# A minibinder for a Thorarchaeota GIY-YIG nuclease family protein

Target sequence: MIGVVMHYVYIIETADGTYYTGMTNDLARRLNEHISCNSRSATYLKTHKPVYVVHISECETRSEAMTLEYKIKNDYHFKMASIGPRRDIREVIDTELSYK

Starting binder sequence: MSREERLREAAEVLEERARARGVSEEDRRAILEMLEFIVEHYDPSSSILKLLANSFVQRGYGAWFRERLRRLRRELRQ

The target was a GIY-YIG nuclease family protein, possibly a single domain, from a Thorarchaeota archaeon. Its site comprised a strand (Val53 to Cys59), a helical face (Glu64 to Lys71), and a short helix around Phe78 leading into the Ile83–Pro85 loop. The starting binder laid helix 2 against the short helix, helix 3 along the strand and helical face, and helix 4 beside the loop.

No binder here was made or tested: all structures and binding effects are predictions. Each variant was built on, and compared with, the best design so far, called the incumbent. Swaps always refer to binder residues.

## Beside the target's short helix

The first variant was F56Y. Binder Phe56 only grazed target His55, Ala81 and Ser82. Predicted binding was essentially unaffected, and the incumbent stayed. Tyrosine made the same faint contacts, so its hydroxyl apparently found no useful partner. Elsewhere, a hydrogen bond to the target's Ile56 backbone passed from binder Ser55 to Tyr61, while binder Ile38 lost its packing on target Ala81 and Trp64 its bond to the target's Ile83 backbone.

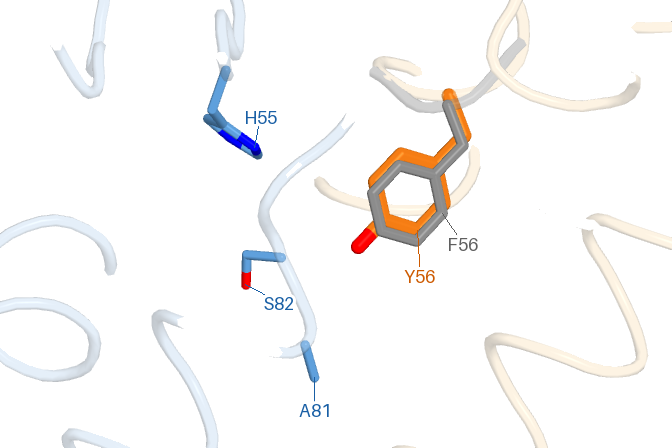
F56Y beside target His55, Ala81 and Ser82, with the old side chain gray, the new one orange and target residues blue. The close-ups each come from a single predicted structure, whose polar contacts are dashed; the text counts only contacts that most of the models share.

L72A shortened a helix 4 leucine that had no lasting contact with the target. The variant was modelled to bind about as well as the incumbent and was not kept. Alanine made no contact either, so there was probably little to lose.

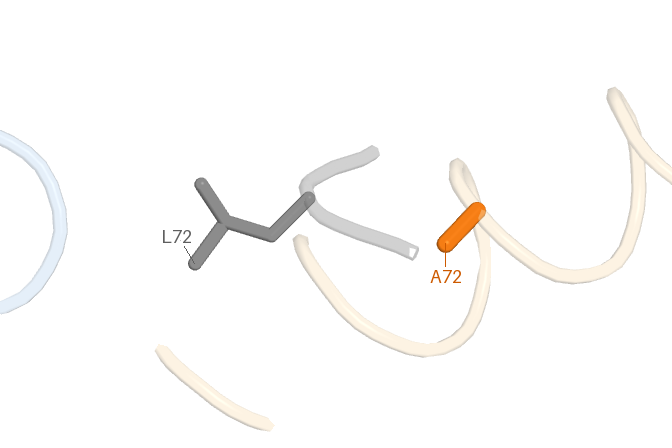
L72A, with the old binder overlaid on the new pose and no target residue near enough to draw.

## The Phe78 patch

I48F replaced the helix 3 isoleucine that lay against target Thr67, Lys71 and Phe78. Modelling suggested much poorer binding, and the swap was dropped. The complex could not be placed reliably, leaving no contacts to interpret. A rigid aromatic ring may have been too bulky for a space that suited a branched aliphatic side chain.

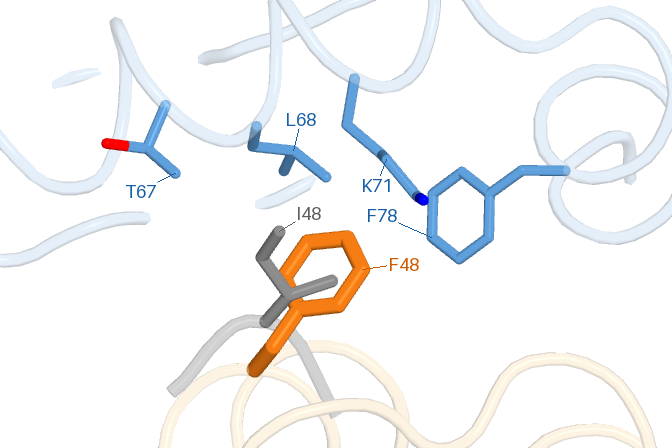
I48F among target Thr67, Leu68, Lys71 and Phe78.

I48V+L52A trimmed the same isoleucine along with binder Leu52, which also rested on target Phe78. Predicted binding was greatly diminished, and the pair was discarded. Again no dependable pose emerged. Removing carbon from both residues plausibly hollowed out the hydrophobic contact, though neither swap can be blamed individually.

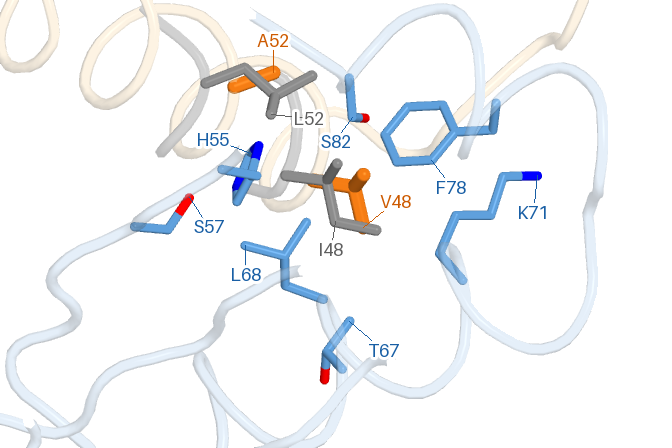
I48V+L52A with target residues including Thr67, Leu68, Lys71 and Phe78.

I38N put an amide in helix 2, where isoleucine had covered target Phe78 and Ala81. This variant was expected to bind more loosely and was set aside. Its position on the target was uncertain, but a polar group is generally a poor match for a phenyl ring and a methyl group, which offer little to replace its hydrogen bonds with water.

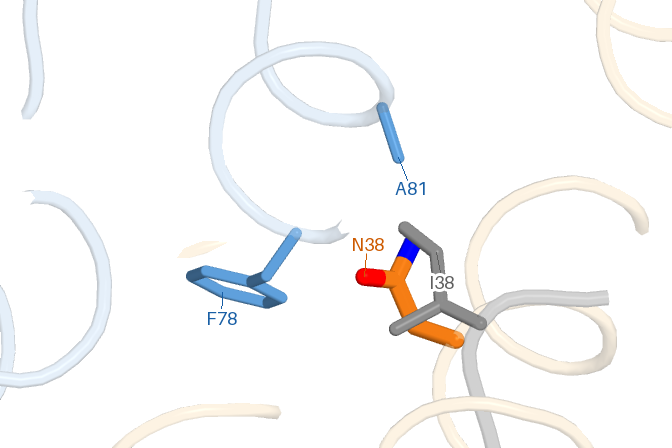
I38N next to target Phe78 and Ala81.

## The flanks of the site

F65L removed a helix 4 ring that had brushed target Ala81 and Ile83. The calculation suggested unchanged binding, so the incumbent stood. Leucine kept no persistent target contact, implying that the ring had contributed little.

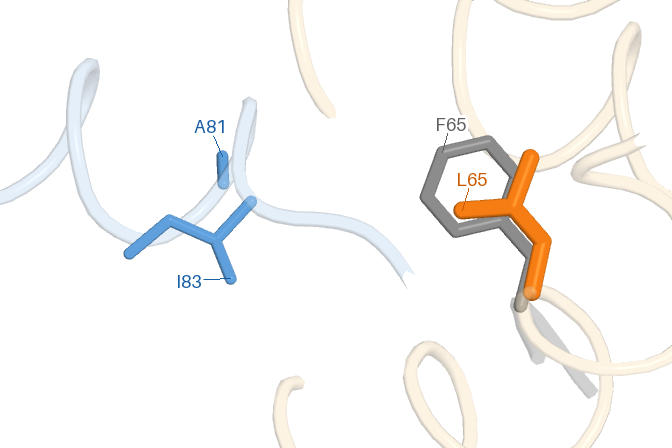
F65L near target Ala81 and Ile83.

F65I exchanged the same lightly touching phenylalanine for a β-branched residue. Predicted binding was again about level, and the swap was not retained. Isoleucine also stayed clear of the target. Binder Pro44 picked up target Phe78, while binder Trp64 lost its hydrogen bond to the target's Ile83 backbone. Position 65 seemed to tolerate different hydrophobic shapes.

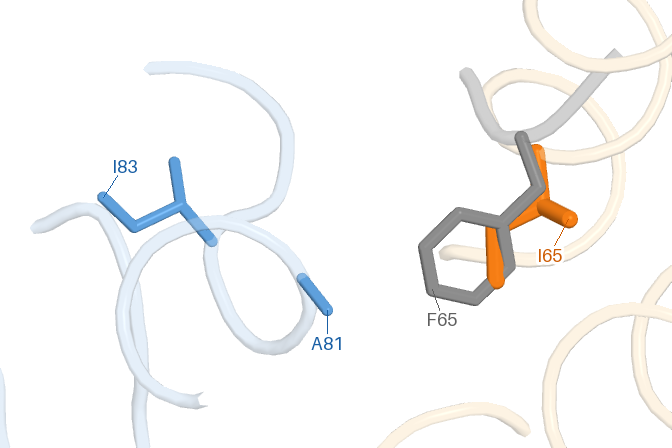
F65I near target Ala81 and Ile83.

L51I moved the branch point of a helix 3 side chain that sat against target Cys59 and Glu64. The variant was computed to bind more tightly and became the incumbent. Isoleucine kept both partners, and nearby binder Ile48 gained packing on target Leu68. With size and hydrophobicity unchanged, the likely cause was shape: branching nearer the backbone may have seated helix 3 more snugly.

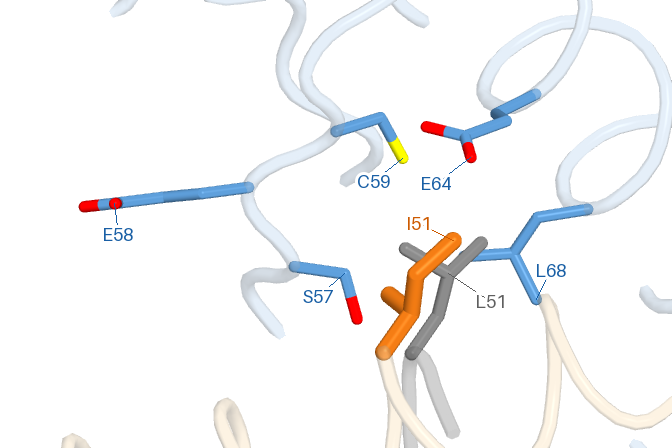
L51I among target Ser57, Glu58, Cys59, Glu64 and Leu68.

I38V+R68Y altered both the binder isoleucine by target Phe78 and Ala81 and the helix 4 arginine that hydrogen-bonded to the target's Met80 backbone. The models pointed to much poorer binding, and neither swap was kept. No trustworthy pose was found. Thinner packing, loss of the arginine's bond, or both could have been responsible.

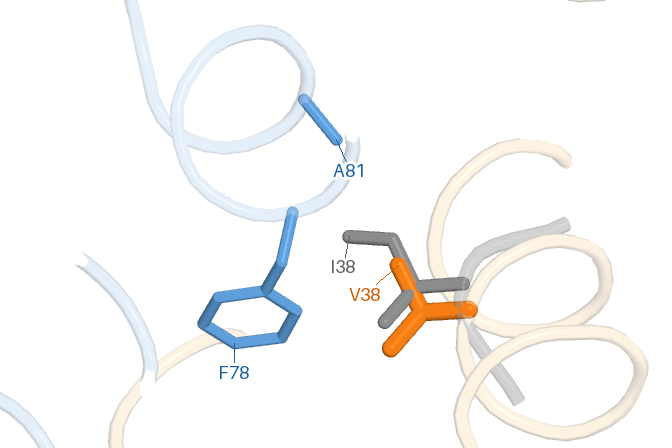
The I38V swap of this pair, beside target Phe78 and Ala81.

## Helix 3 and the binder's arginines

L52H placed an imidazole where leucine had leaned on target Phe78. Predicted binding was about the same, leaving the incumbent in place. Histidine packed against target Leu68 and Phe78 and hydrogen-bonded to Ser82. Its ring apparently filled the space well enough, and the new bond may have offset the cost of burying a polar group.

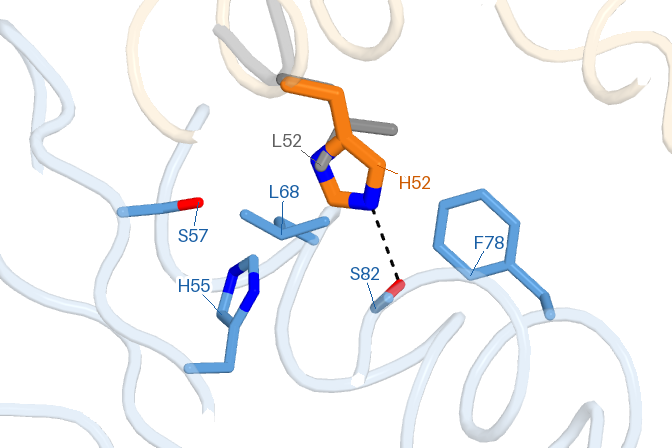
L52H with target residues including Leu68, Phe78 and Ser82.

S55E lengthened and charged a binder serine that hydrogen-bonded to the target's Ile56 backbone and lay against Ser57. It was modelled to bind far more loosely and was rejected. Glutamate still touched target Ser57 and bonded to the backbone of Glu58, but this brought it close to that residue's negative charge. Binder Arg59 also lost its salt bridges to target Glu58 and Glu96. Repulsion and disrupted charge pairing probably outweighed the replacement bond.

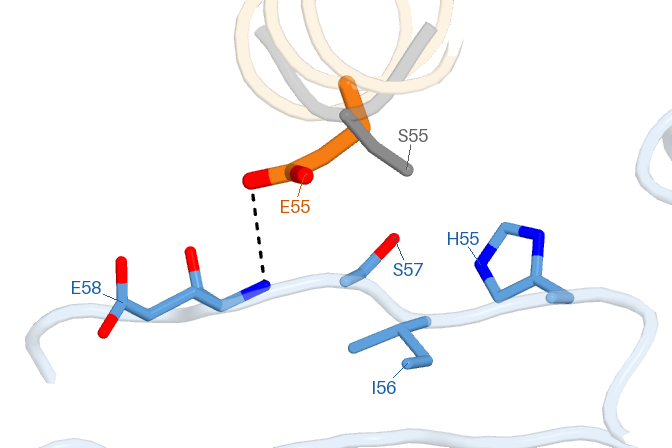
S55E along target His55, Ile56, Ser57 and Glu58.

R68L removed the binder guanidinium that bonded to the target's Met80 backbone. The prediction was for poorer binding, and arginine stayed. Leucine had no stable target contact. Being shorter and unable to donate a side-chain hydrogen bond, it presumably could not take over the arginine's role.

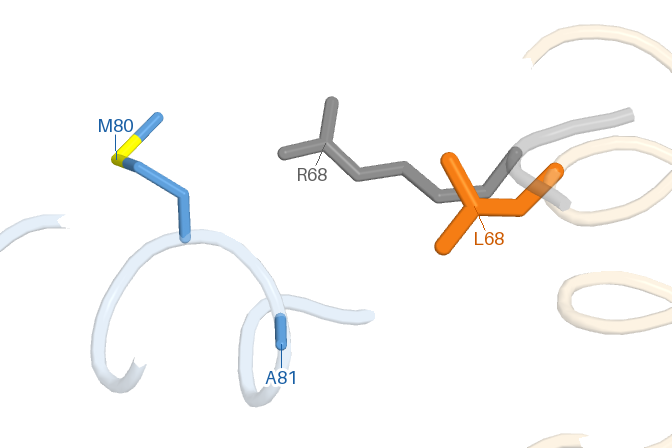
R68L near target Met80 and Ala81.

L52N returned to the binder leucine on target Phe78. Predicted binding fell sharply, and the swap was not carried forward. Asparagine only skimmed target Leu68 and Phe78, and a new bond from binder Ser55 to the target's Glu58 backbone did not make up for it. Since histidine had been tolerated, polarity alone was an unlikely explanation. Position 52 seemed to need enough bulk to reach and cover its partners.

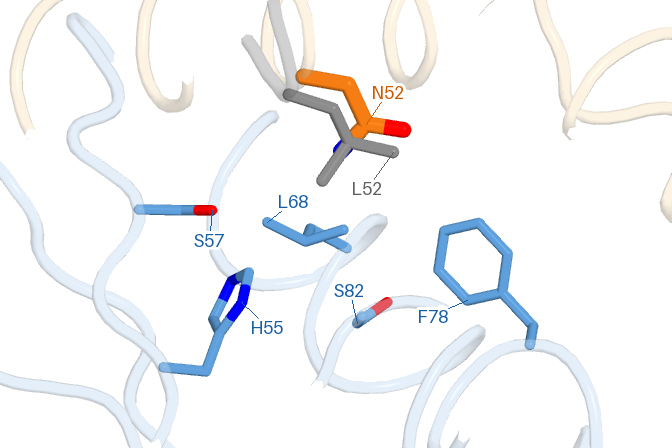
L52N with target residues including Leu68, Phe78 and Ser82.

R68Y, this time alone, replaced the arginine bonded to the target's Met80 backbone. The variant was expected to bind much more loosely and was dropped. Like leucine, tyrosine formed no lasting contact, which suggested a need for arginine's flexible reach and donor groups. This swap could have accounted for the I38V+R68Y result by itself, leaving the effect of I38V unknown.

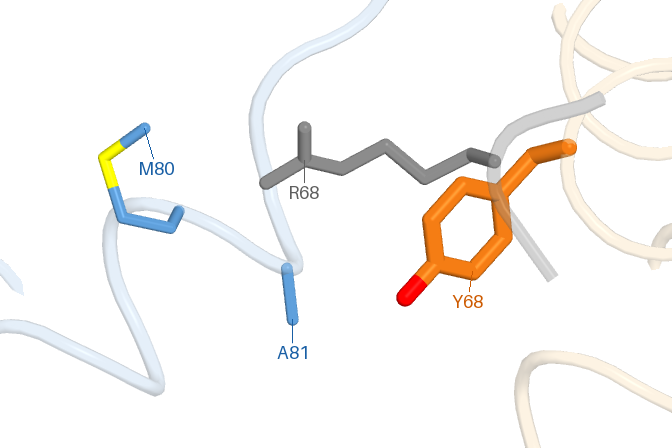
R68Y near target Met80 and Ala81.

S55H put a ring in place of the serine that met target Ile56 and Ser57. Modelling suggested no real change in binding, and the incumbent remained. The new histidine packed on target His55 and Ile56, hydrogen-bonding to the His55 side chain and the Ile56 and Ser82 backbones. Binder Ile51, Phe56 and Arg59 gained packing, but binder Ile38 left target Phe78, Tyr42 lost its bond to target Lys71, and Arg59 left target Ile56. Gains and losses seemingly cancelled. The room available here made charge a likelier problem than size for the earlier glutamate.

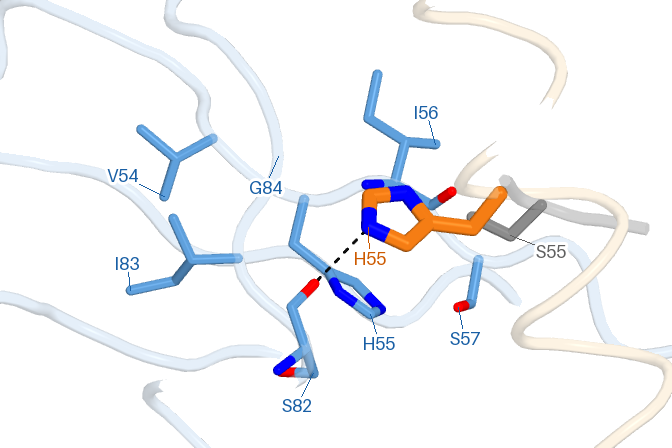
S55H with target residues including His55, Ile56, Ser57 and Ser82.

R59K kept the positive charge of a binder arginine that packed on target Ile56, formed salt bridges with Glu58 and Glu96, and sat near the like-charged Arg87. Predicted binding was diminished, so the swap was discarded. Lysine retained only the Ile56 packing. Its shorter reach and single amino group probably could not span the glutamates as the broad guanidinium had.

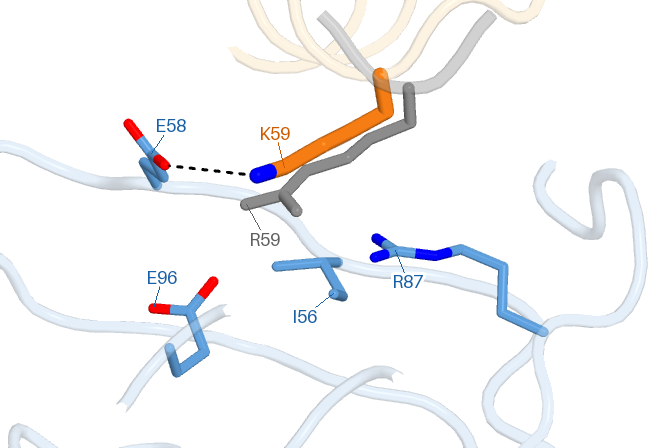
R59K among target Ile56, Glu58, Arg87 and Glu96.

## The aromatic rim

Y42F took the hydroxyl off a helix 2 tyrosine that packed on target His77 and Phe78 and whose backbone hydrogen-bonded to target Lys71. The variant was computed to bind more tightly and became the incumbent. Phenylalanine kept His77 and Phe78 and added target Asp75, although the Lys71 bond disappeared and binder Ile38 lost contact with target Phe78. The hydroxyl had shown no bond to the target, so removing it may have let the ring settle with a lower desolvation cost.

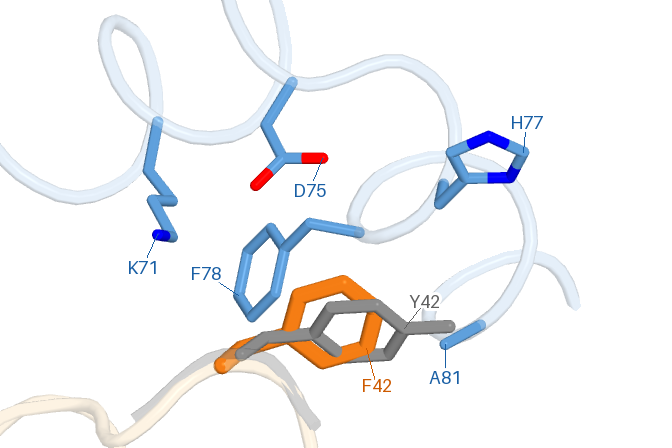
Y42F among target Lys71, Asp75, His77, Phe78 and Ala81.

F56Y was then applied to an incumbent carrying L51I+Y42F, in which Phe56 still only grazed target His55, Ala81 and Ser82. This time the calculation suggested much poorer binding, and phenylalanine stayed. Tyrosine held no consistent target contact. Hydrogen bonds along the target's strand backbone shifted, binder Ser55 moving from Ile56 to Glu58 and binder Tyr61 from Val54 to Ile56. The strand bonds had also rearranged in the neutral first attempt, so the contacts did not fully explain the difference. The swap's effect apparently depended on its background.

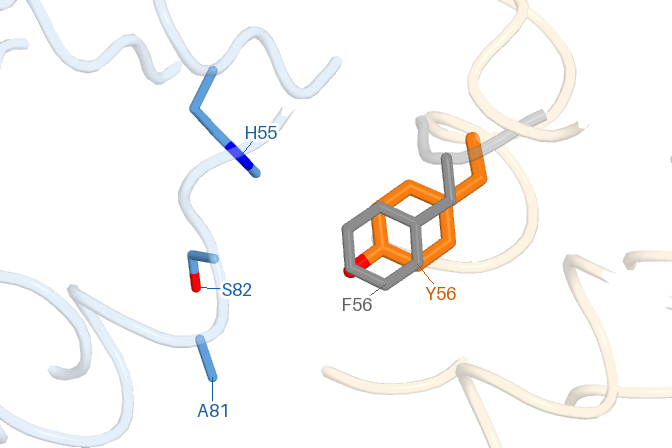
F56Y on the later incumbent, beside target His55, Ala81 and Ser82.

M34H+Y61N changed helix 2 and a binder loop together. Met34 had scarcely reached target Ala81, whereas Tyr61 packed on target Ile83, Gly84 and Pro85 and hydrogen-bonded to His55 and the Val54 and Ser82 backbones. Predicted binding was greatly enhanced, and the pair entered the incumbent. Binder His34 hydrogen-bonded to the target's Ala81 backbone, while Asn61 merely brushed target Pro85. Binder Ile38, Phe56 and Arg68 gained packing on target Ala81, Ser82 and Ile83, respectively. Along the target strand, binder Ser55 lost its packing on Ser57, and Arg59 lost Ile56 and the Glu58 salt bridge. The new bond and the removal of a bulky ring may have drawn the binder toward the target's short helix, but neither swap was tried alone.

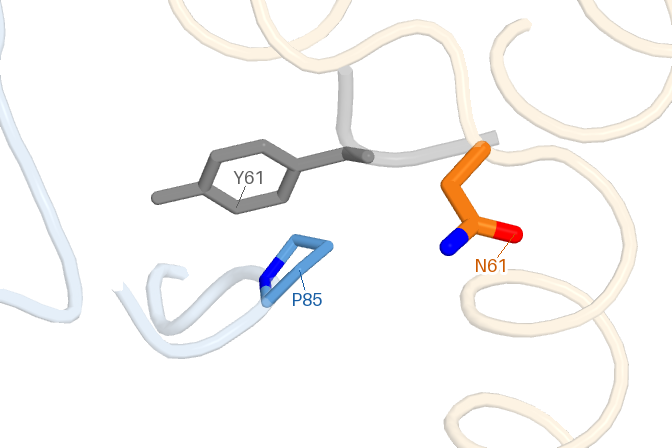
The Y61N swap of this pair near target Pro85, with the old binder overlaid on the new pose.

## The resulting interface

The best design carried M34H+Y42F+L51I+Y61N. It was predicted to bind far better than the starting binder, with a confidently modelled interface.

Final binder sequence: MSREERLREAAEVLEERARARGVSEEDRRAILEHLEFIVEHFDPSSSILKILANSFVQRGNGAWFRERLRRLRRELRQ

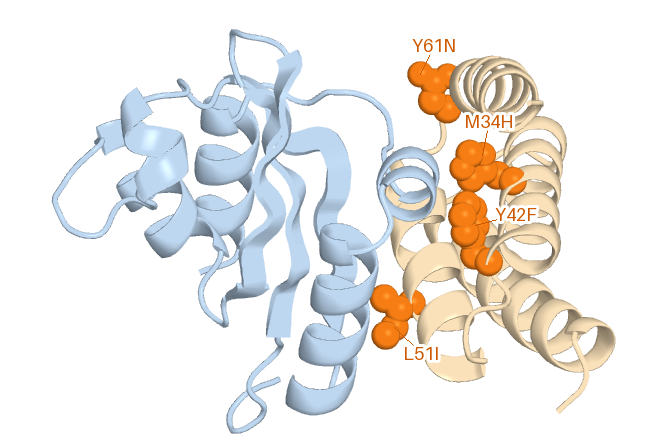
The whole final complex, with the target pale blue, the binder pale orange and side chains that differ from the start as orange spheres.

## What the target wants from a binder

The predictions favored well-fitted hydrophobic packing around target Leu68, Phe78 and Ala81. On the binder, that meant isoleucine at 38, 48 and 51, phenylalanine at 42, and leucine or a comparably space-filling histidine at 52. Binder Trp64 covered the target's Ile83–Pro85 loop, but was never varied.

Around this core, the models favored hydrogen bonds to exposed target backbone: serine or histidine at binder position 55 for Ile56, and arginine at 68 for Met80. Histidine at 34 bonded to target Ala81, though its benefit was seen only together with asparagine at 61. Arginine was preferred to lysine at 59, even though its salt bridges were absent from the final model. Binder positions 65 and 72 tolerated smaller side chains in the starting design, but both touched the target in the final one, so that freedom may not carry over.

The predictions argued against asparagine at binder positions 38 or 52, phenylalanine at 48, shrinking 48 and 52 together, and leucine or tyrosine at 68. They also disfavored a negative charge at 55, next to target Glu58, and tyrosine at 56, which was neutral in one background and costly in another.